Engineer: The target is arsenate reductase from Flammeovirga: MTLSDENPMKTVFIYDSTSTSQVVLLAEVKTKTKVKTVVLNHSNLTVKLLNELVRKMQSGAACMLINENSPWYRCFSNDINEMSESVLIQTLTEYPSLLKTPIVVHEDEVLIDPTIEHIFDVYEDMYV

The starting nanobody is: EVQLVESGGGLVQAGGSLRLSCVASGINISKSDLAWYRQPPGNERDWVATIMGTKTAYADSVKGRFTVSRDNAKNTLYLQMNSLEPEDTATYYCWDDRHRIWGQGTLVTVSS

This is the structural model for those sequences.
């Protein structure tokens, strides 16, 4: 799975389909613009995708993708602080529930867990 | 087909104990990261406990009272619940994070 720009106006929505709030948010975004969806699972969450995300992020740090409020984080907390960037990326592919979601990508802008207002304010041209 | 089936729920008095089981079929849970959640009546589903390899973690409300474990030979996840309180009343669900599937749930009612 990649963030390819096959359609330069394309928005990518990476989300947890088991989360009702994220499904509702996706539905709201779809009323305004065309969206490519990436459902959170082991098949879709690849090293290539995560490296592309980190490269687009202003921080450039994979640790910013970690959901520290996740119950799964409690099993890793000390280990995560000691991991290199490449080990963090690999860990996220193995444990998708550690990833902060939803993630909205438009061109080179990455928003992590945004509100609908934030999405549309930042991405002025998110429409068909 | 692929499913997780919980059992062991029932009515128990405060201070009592129950052991919940979650048996998997159609998948092998030995490499999975597994969790228990619960849904109190009229409320949202809350995390209870997680087992990842040799690591375990618990919600603060159950720590010291509940123990999660698994038996890979039986393809089964367990939750030992001790010192039960009325606030533990809920439908308990198991979750397999690798396969991203829920069990069907088992009701636990703790009477005062």
């Amino acid at each position: 799975m990649t963030l390819s720009d096959e359609n330069p106006m394309k928005t990518v929505f990476i989300y947890d389909s088991t989360s009702t709030s994220q499904v509702v948010l996706l539905a709201e975004v779809k009323t305004k613009t065309k969206v490519k969806t990436v459902v959170l699972n082991h098949s879709n969450l690849t090293v290539k995708l995560l490296n592309e995300l980190v490269r687009k992020m202003q921080s450039g740090a994979a640790c910013m993708l970690i959901n520290e409020n996740s119950p799964w984080y409690r099993c890793f907390s000390n280990d995560i602080n000691e991991m290199s960037e490449s080990v963090l990326i690999q860990t996220l592919t193995e444990y998708p529930s550690l990833l902060k979601t939803p993630i909205v990508v438009h061109e080179d802008e990455v928003l992590i867990d945004p509100t609908i207002e934030h999405i549309f304010d930042v991405y002025e041209d998110m429409y068909v | 087909e692929v499913q997780l089936v919980e059992s062991g729920g029932g009515l128990v008095q405060a201070g009592g104990s129950l052991r919940l089981s979650c048996v998997a079929s159609g998948i092998n849970i030995s490499k999975s990261d597994l969790a228990w959640y619960r849904q109190p009546p009229g409320n949202e589903r809350d995390w209870v406990a997680t087992i990842m390899g040799t690591k375990t973690a618990y919600a603060d409300s159950v720590k010291g009272r509940f123990t999660v474990s698994r038996d890979n030979a039986k393809n089964t996840l367990y939750l030992q619940m001790n010192s039960l309180e009325p606030e533990d009343t809920a439908t308990y669900y198991c979750w397999d994070d690798r396969h991203r599937i829920w069990g069907q749930g088992t009701l636990v009612t703790v009477s005062s």

Where do they meet?

Analyst: Numbering sequentially along each chain, the binder's CDR1, CDR2 and nearby framework cover the target's helical P71, W72, R74, C75 and F76, plus loop residue Y95. CDR3 reaches the target's W72, D16, H42 and S97. All structures and effects come from computational prediction, not measurement.

Engineer: Would A59S in the binder's CDR2 disrupt binding?

Analyst: No, predicted binding looks undisturbed. Alanine and serine both only graze target R74, and losing binder D60's salt bridge to that arginine has little apparent cost. The starting design remains the reference.

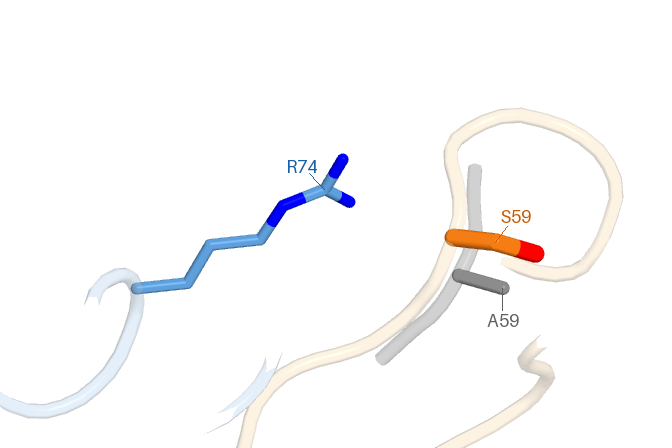
A59S beside target R74, with the old side chain gray, the new one orange and target residues blue. Only one of the repeated predictions is pictured each time, with dashes for its possible hydrogen bonds; the discussion ignores those that don't recur across predictions.

Engineer: What happens to binding with R100L in CDR3?

Analyst: It likely goes down, so we keep the reference. The arginine forms a salt bridge with target D16 and a hydrogen bond with target S97. Leucine can make neither, which may explain the drop, but the mutant has no reliable placement to inspect.

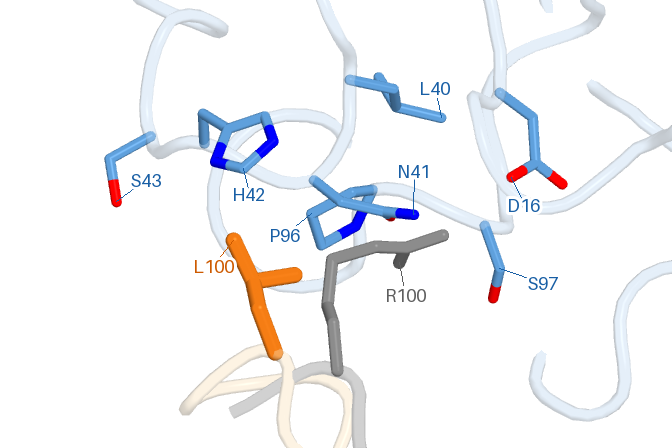
R100L near target D16, L40, N41 and S97.

Engineer: Is binding preserved with D33E in CDR1?

Analyst: No, it's predicted to fall, and the reference stands. Aspartate lies against target W72 and Y95. A longer acid may fit poorly between those rings, though the mutant's binding geometry is too uncertain to tell.

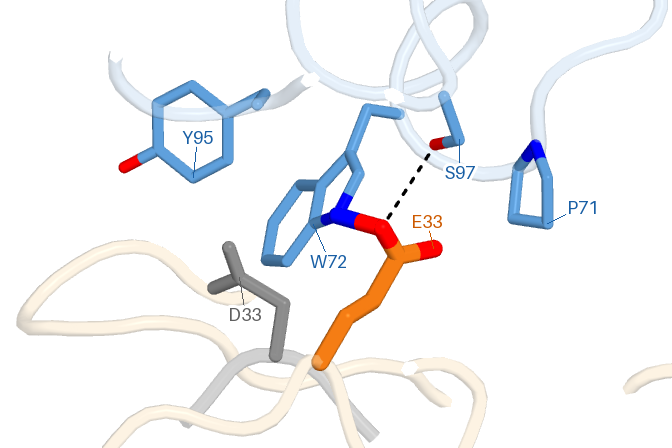
D33E near target W72 and Y95.

Engineer: Does M52P in CDR2 favour or disfavour binding?

Analyst: It favours predicted binding and becomes the reference. Proline keeps methionine's contacts with target W72, C75, F76 and Y95, perhaps while stiffening the loop. Binder T50 leaves target C75, but CDR3 gains: W95 meets target T18, D97 hydrogen-bonds to target S97's backbone, and R98 to target H42.

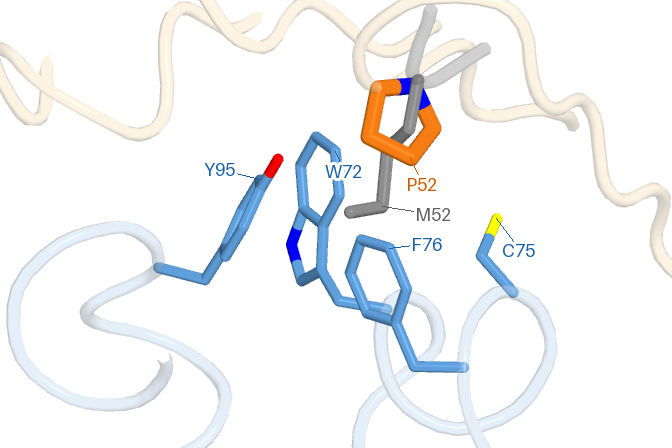
M52P among target W72, C75, F76 and Y95.

Engineer: Would D97E+R100M in CDR3 disrupt binding?

Analyst: No, it enhances modelled binding, and both substitutions enter the reference. The longer glutamate keeps aspartate's hydrogen bonds to target S97, adds one to target W72 and reaches target Y95 and P96. Methionine gives up arginine's polar bonds but lies along target L40, N41, P96 and S97. The closer fit may outweigh the lost salt bridge, although neither substitution can be credited alone.

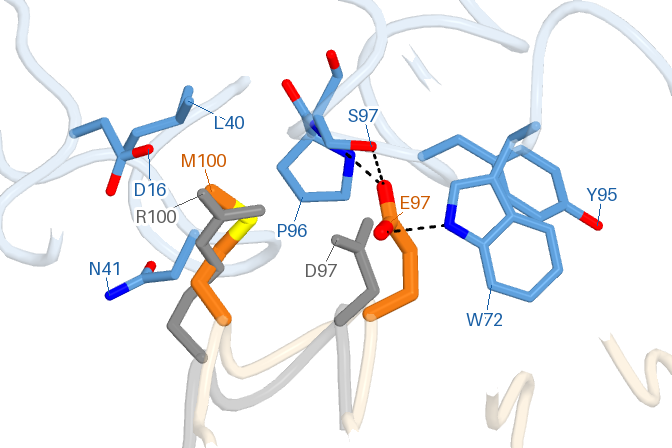
D97E+R100M with target D16, L40, W72, P96 and S97.

Engineer: What happens with D33P+T50V, in CDR1 and CDR2?

Analyst: Binding likely rises sharply, making this the reference. Proline touches target W72 and Y95 as aspartate did, without the charge. Valine keeps threonine's contact with target W72 and trades P71 for F76. Binder W47 gains target C75, and binder P52 gains target F76 and Y95. Together, the substitutions plausibly give this aromatic patch a better nonpolar partner.

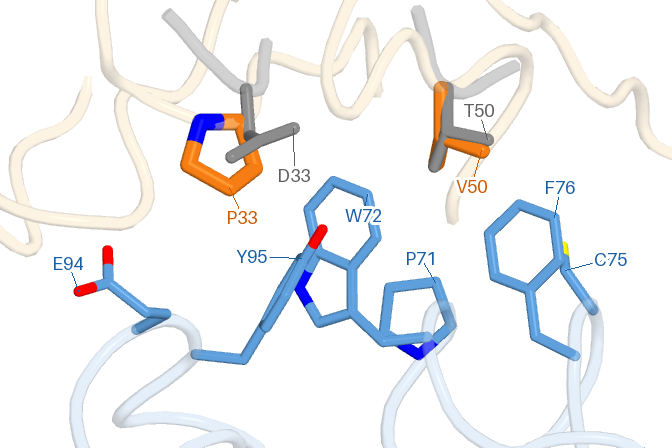
D33P+T50V against target P71, W72, F76 and Y95.

Engineer: Is binding preserved with the reversions P52M+M100R?

Analyst: No, the predicted loss is large, so neither is kept. Methionine covers proline's partners plus target C75, and arginine regains the bridge to target D16. However, binder R98 loses its backbone hydrogen bond to target H42, binder W47 leaves target C75, and binder W102 leaves target T18. The interface seems to shift, and either reversion could be responsible.

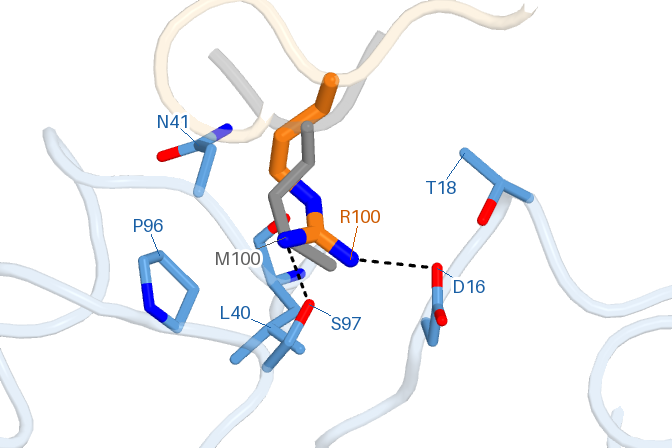
M100R near target D16, L40, N41 and S97.

Engineer: Does P33V+R98S favour or disfavour binding?

Analyst: It strongly disfavours predicted binding, and the reference holds. Valine still touches target W72 and Y95. In CDR3, serine keeps the backbone bond to target H42 but loses arginine's packing there and its salt bridge to target E94. That may contribute, as may losing proline's rigidity.

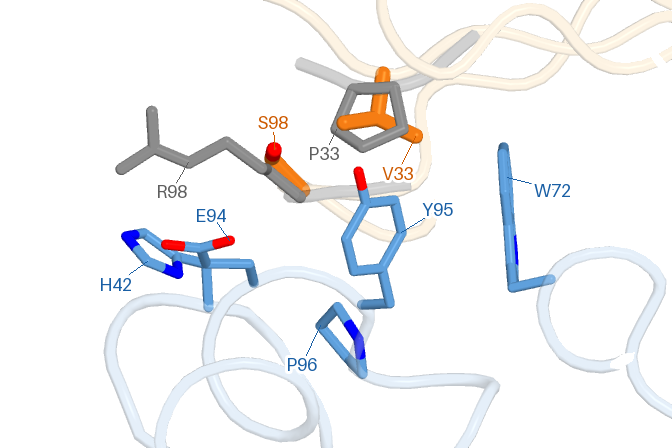
P33V+R98S near target H42, W72, E94 and Y95.

Engineer: Would W95D+E97D in CDR3 disrupt binding?

Analyst: Yes, severely in the prediction, so both are dropped. The binder loses the tryptophan resting on target T18 and shortens the glutamate that bonds to target W72 and S97. No dependable bound arrangement emerges, so the damage can't be apportioned.

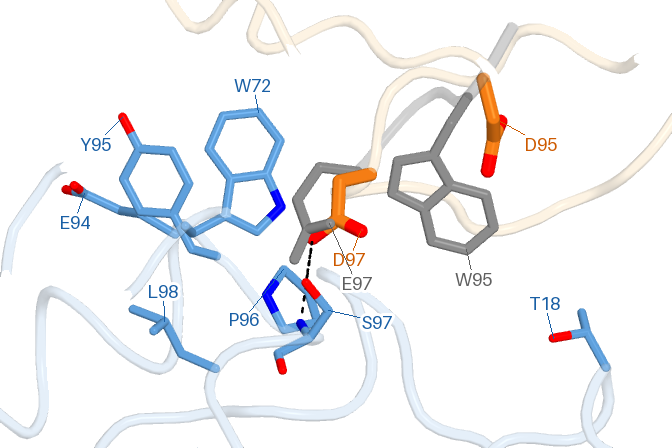
W95D+E97D near target T18, W72 and S97.

Engineer: What happens with R98N?

Analyst: Binding likely goes down, leaving the reference unchanged. Asparagine hydrogen-bonds to target H42, but arginine's packing and backbone bond there disappear, along with the bridge to target E94. This lone substitution suggests that arginine's length and positive charge matter.

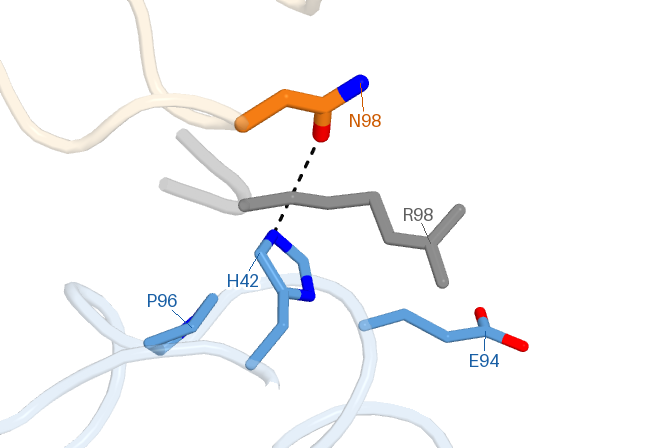
R98N beside target H42 and E94.

Engineer: Is binding preserved with P33V+R98D?

Analyst: No, it's predicted to be reduced, and we keep the reference. Valine retains proline's partners, and aspartate holds both contacts with target H42. But an acid now replaces the partner of target E94, removing the salt bridge and possibly adding repulsion. The contacts don't clearly explain why this costs less than P33V+R98S.

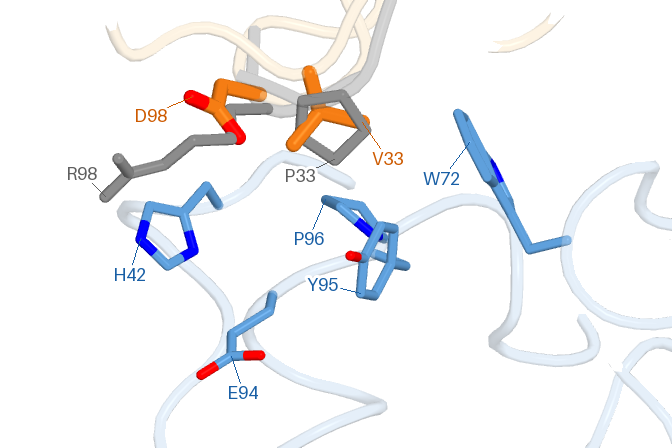
P33V+R98D near target H42, W72, E94 and Y95.

Engineer: Does E97L+R98H favour or disfavour binding?

Analyst: It heavily disfavours modelled binding and isn't adopted. Leucine touches the same residues as glutamate but cannot hydrogen-bond to target W72 or S97. Histidine keeps target H42 and swaps the salt bridge with target E94 for hydrogen bonds. Binder M100 also slips off target P96 and S97. Packing alone seems a poor replacement for glutamate's polar network, though histidine may share the blame.

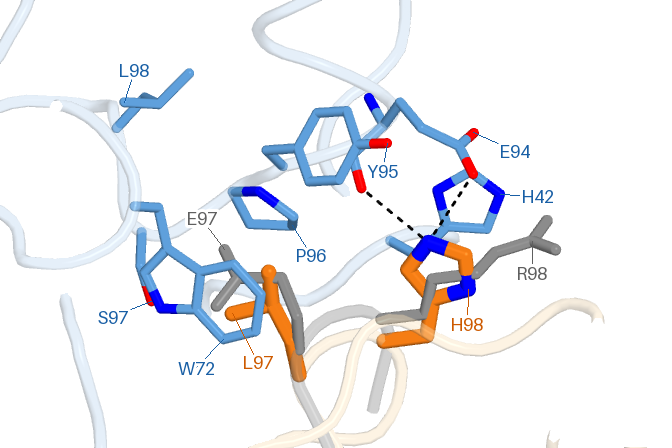
E97L+R98H near target H42, W72, E94 and S97.

Engineer: Would P33N+E97L disrupt binding?

Analyst: Yes, a large drop is expected, and the reference stays. Asparagine puts a polar group where proline meets target W72 and Y95, while leucine removes glutamate's hydrogen bonds. Both are plausible liabilities, but the mutant's position on the target is unresolved.

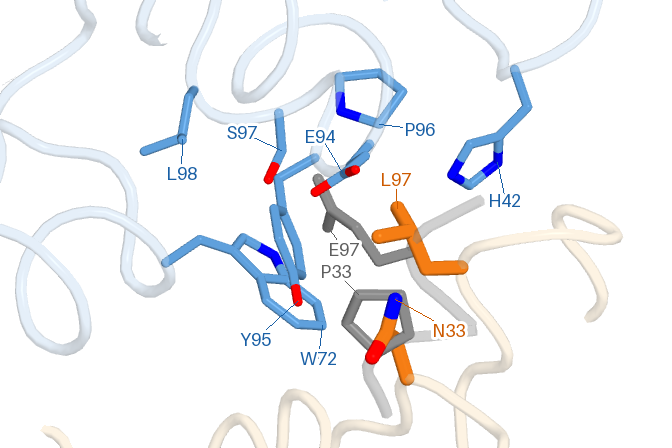
P33N+E97L near target W72, Y95 and S97.

Engineer: What happens with A57D+M100R?

Analyst: Binding likely stays put, so the reference does too. In CDR2, aspartate keeps alanine's contact with target C75 and adds a salt bridge to target R74. Arginine bridges to target D16 but loses methionine's packing on target P96 and S97. Gains and losses may cancel. Since M100R is tolerated here, P52M looks the likelier culprit in P52M+M100R.

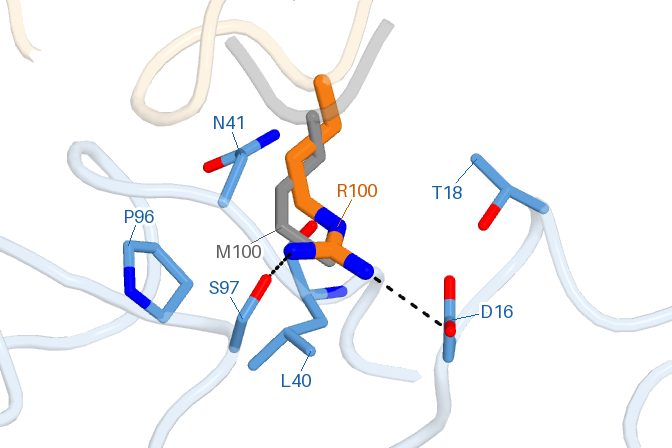
M100R with target D16, L40, P96 and S97.

Engineer: Is binding preserved with P52D+R98S?

Analyst: No, it's computed to weaken, so neither carries forward. Aspartate hydrogen-bonds to target Y95 but abandons proline's contacts with target W72 and F76. Serine again keeps only the backbone bond to target H42, losing target E94. The new bond apparently can't offset those losses.

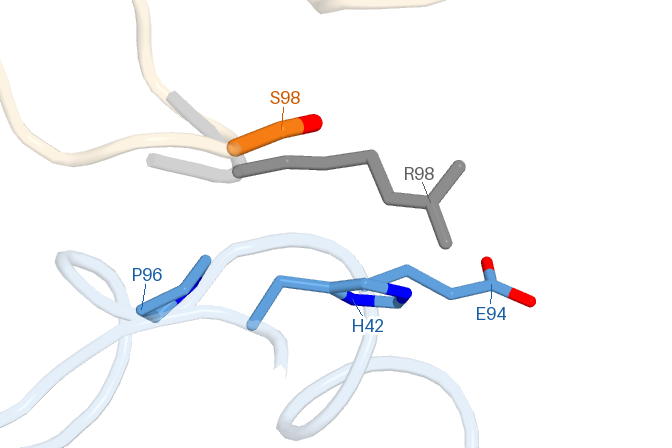
R98S beside target H42, E94 and P96.

Engineer: Does P33L favour or disfavour binding?

Analyst: It strongly disfavours predicted binding and is set aside. Leucine still touches target W72 and Y95, but binder P52 loses target Y95 and binder W47 loses target C75. Being nonpolar seems insufficient: proline's compact, rigid ring may let its neighbours seat properly.

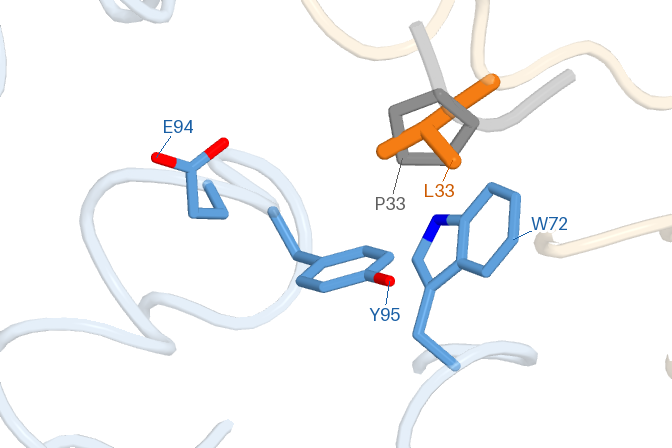
P33L against target W72 and Y95.

Engineer: Which design comes out best overall?

Analyst: The one carrying D33P+T50V+M52P+D97E+R100M, with a confidently modelled interface and far better predicted binding than the start: EVQLVESGGGLVQAGGSLRLSCVASGINISKSPLAWYRQPPGNERDWVAVIPGTKTAYADSVKGRFTVSRDNAKNTLYLQMNSLEPEDTATYYCWDERHMIWGQGTLVTVSS

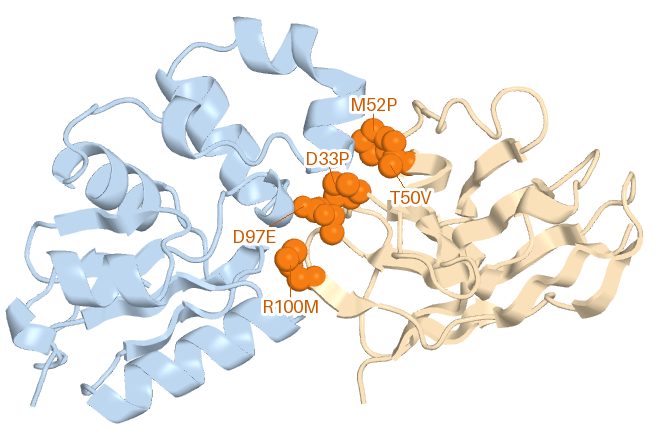
The final complex, with the target pale blue, the binder pale orange and side chains that differ from the start as orange spheres.

Engineer: What does this target want from a binder?

Analyst: The predictions favour compact nonpolar side chains over the target's W72, F76 and Y95: binder P33, V50 and P52, with W47 alongside. In CDR3, they favour binder E97 hydrogen-bonding to target W72 and S97, and binder R98 linking target H42 and E94. Binder M100 lies along target L40 and P96, though arginine can serve there alongside A57D. Binder W95 and W102 rest on target T18, but their individual value is unknown.

The predictions argue against bulky or polar replacements for the prolines, shortening the acid at binder position 97 or making it nonpolar, and giving up the arginine at 98, although much of that evidence comes from paired substitutions. Extra salt bridges to target D16 and R74 bring no clear predicted gain.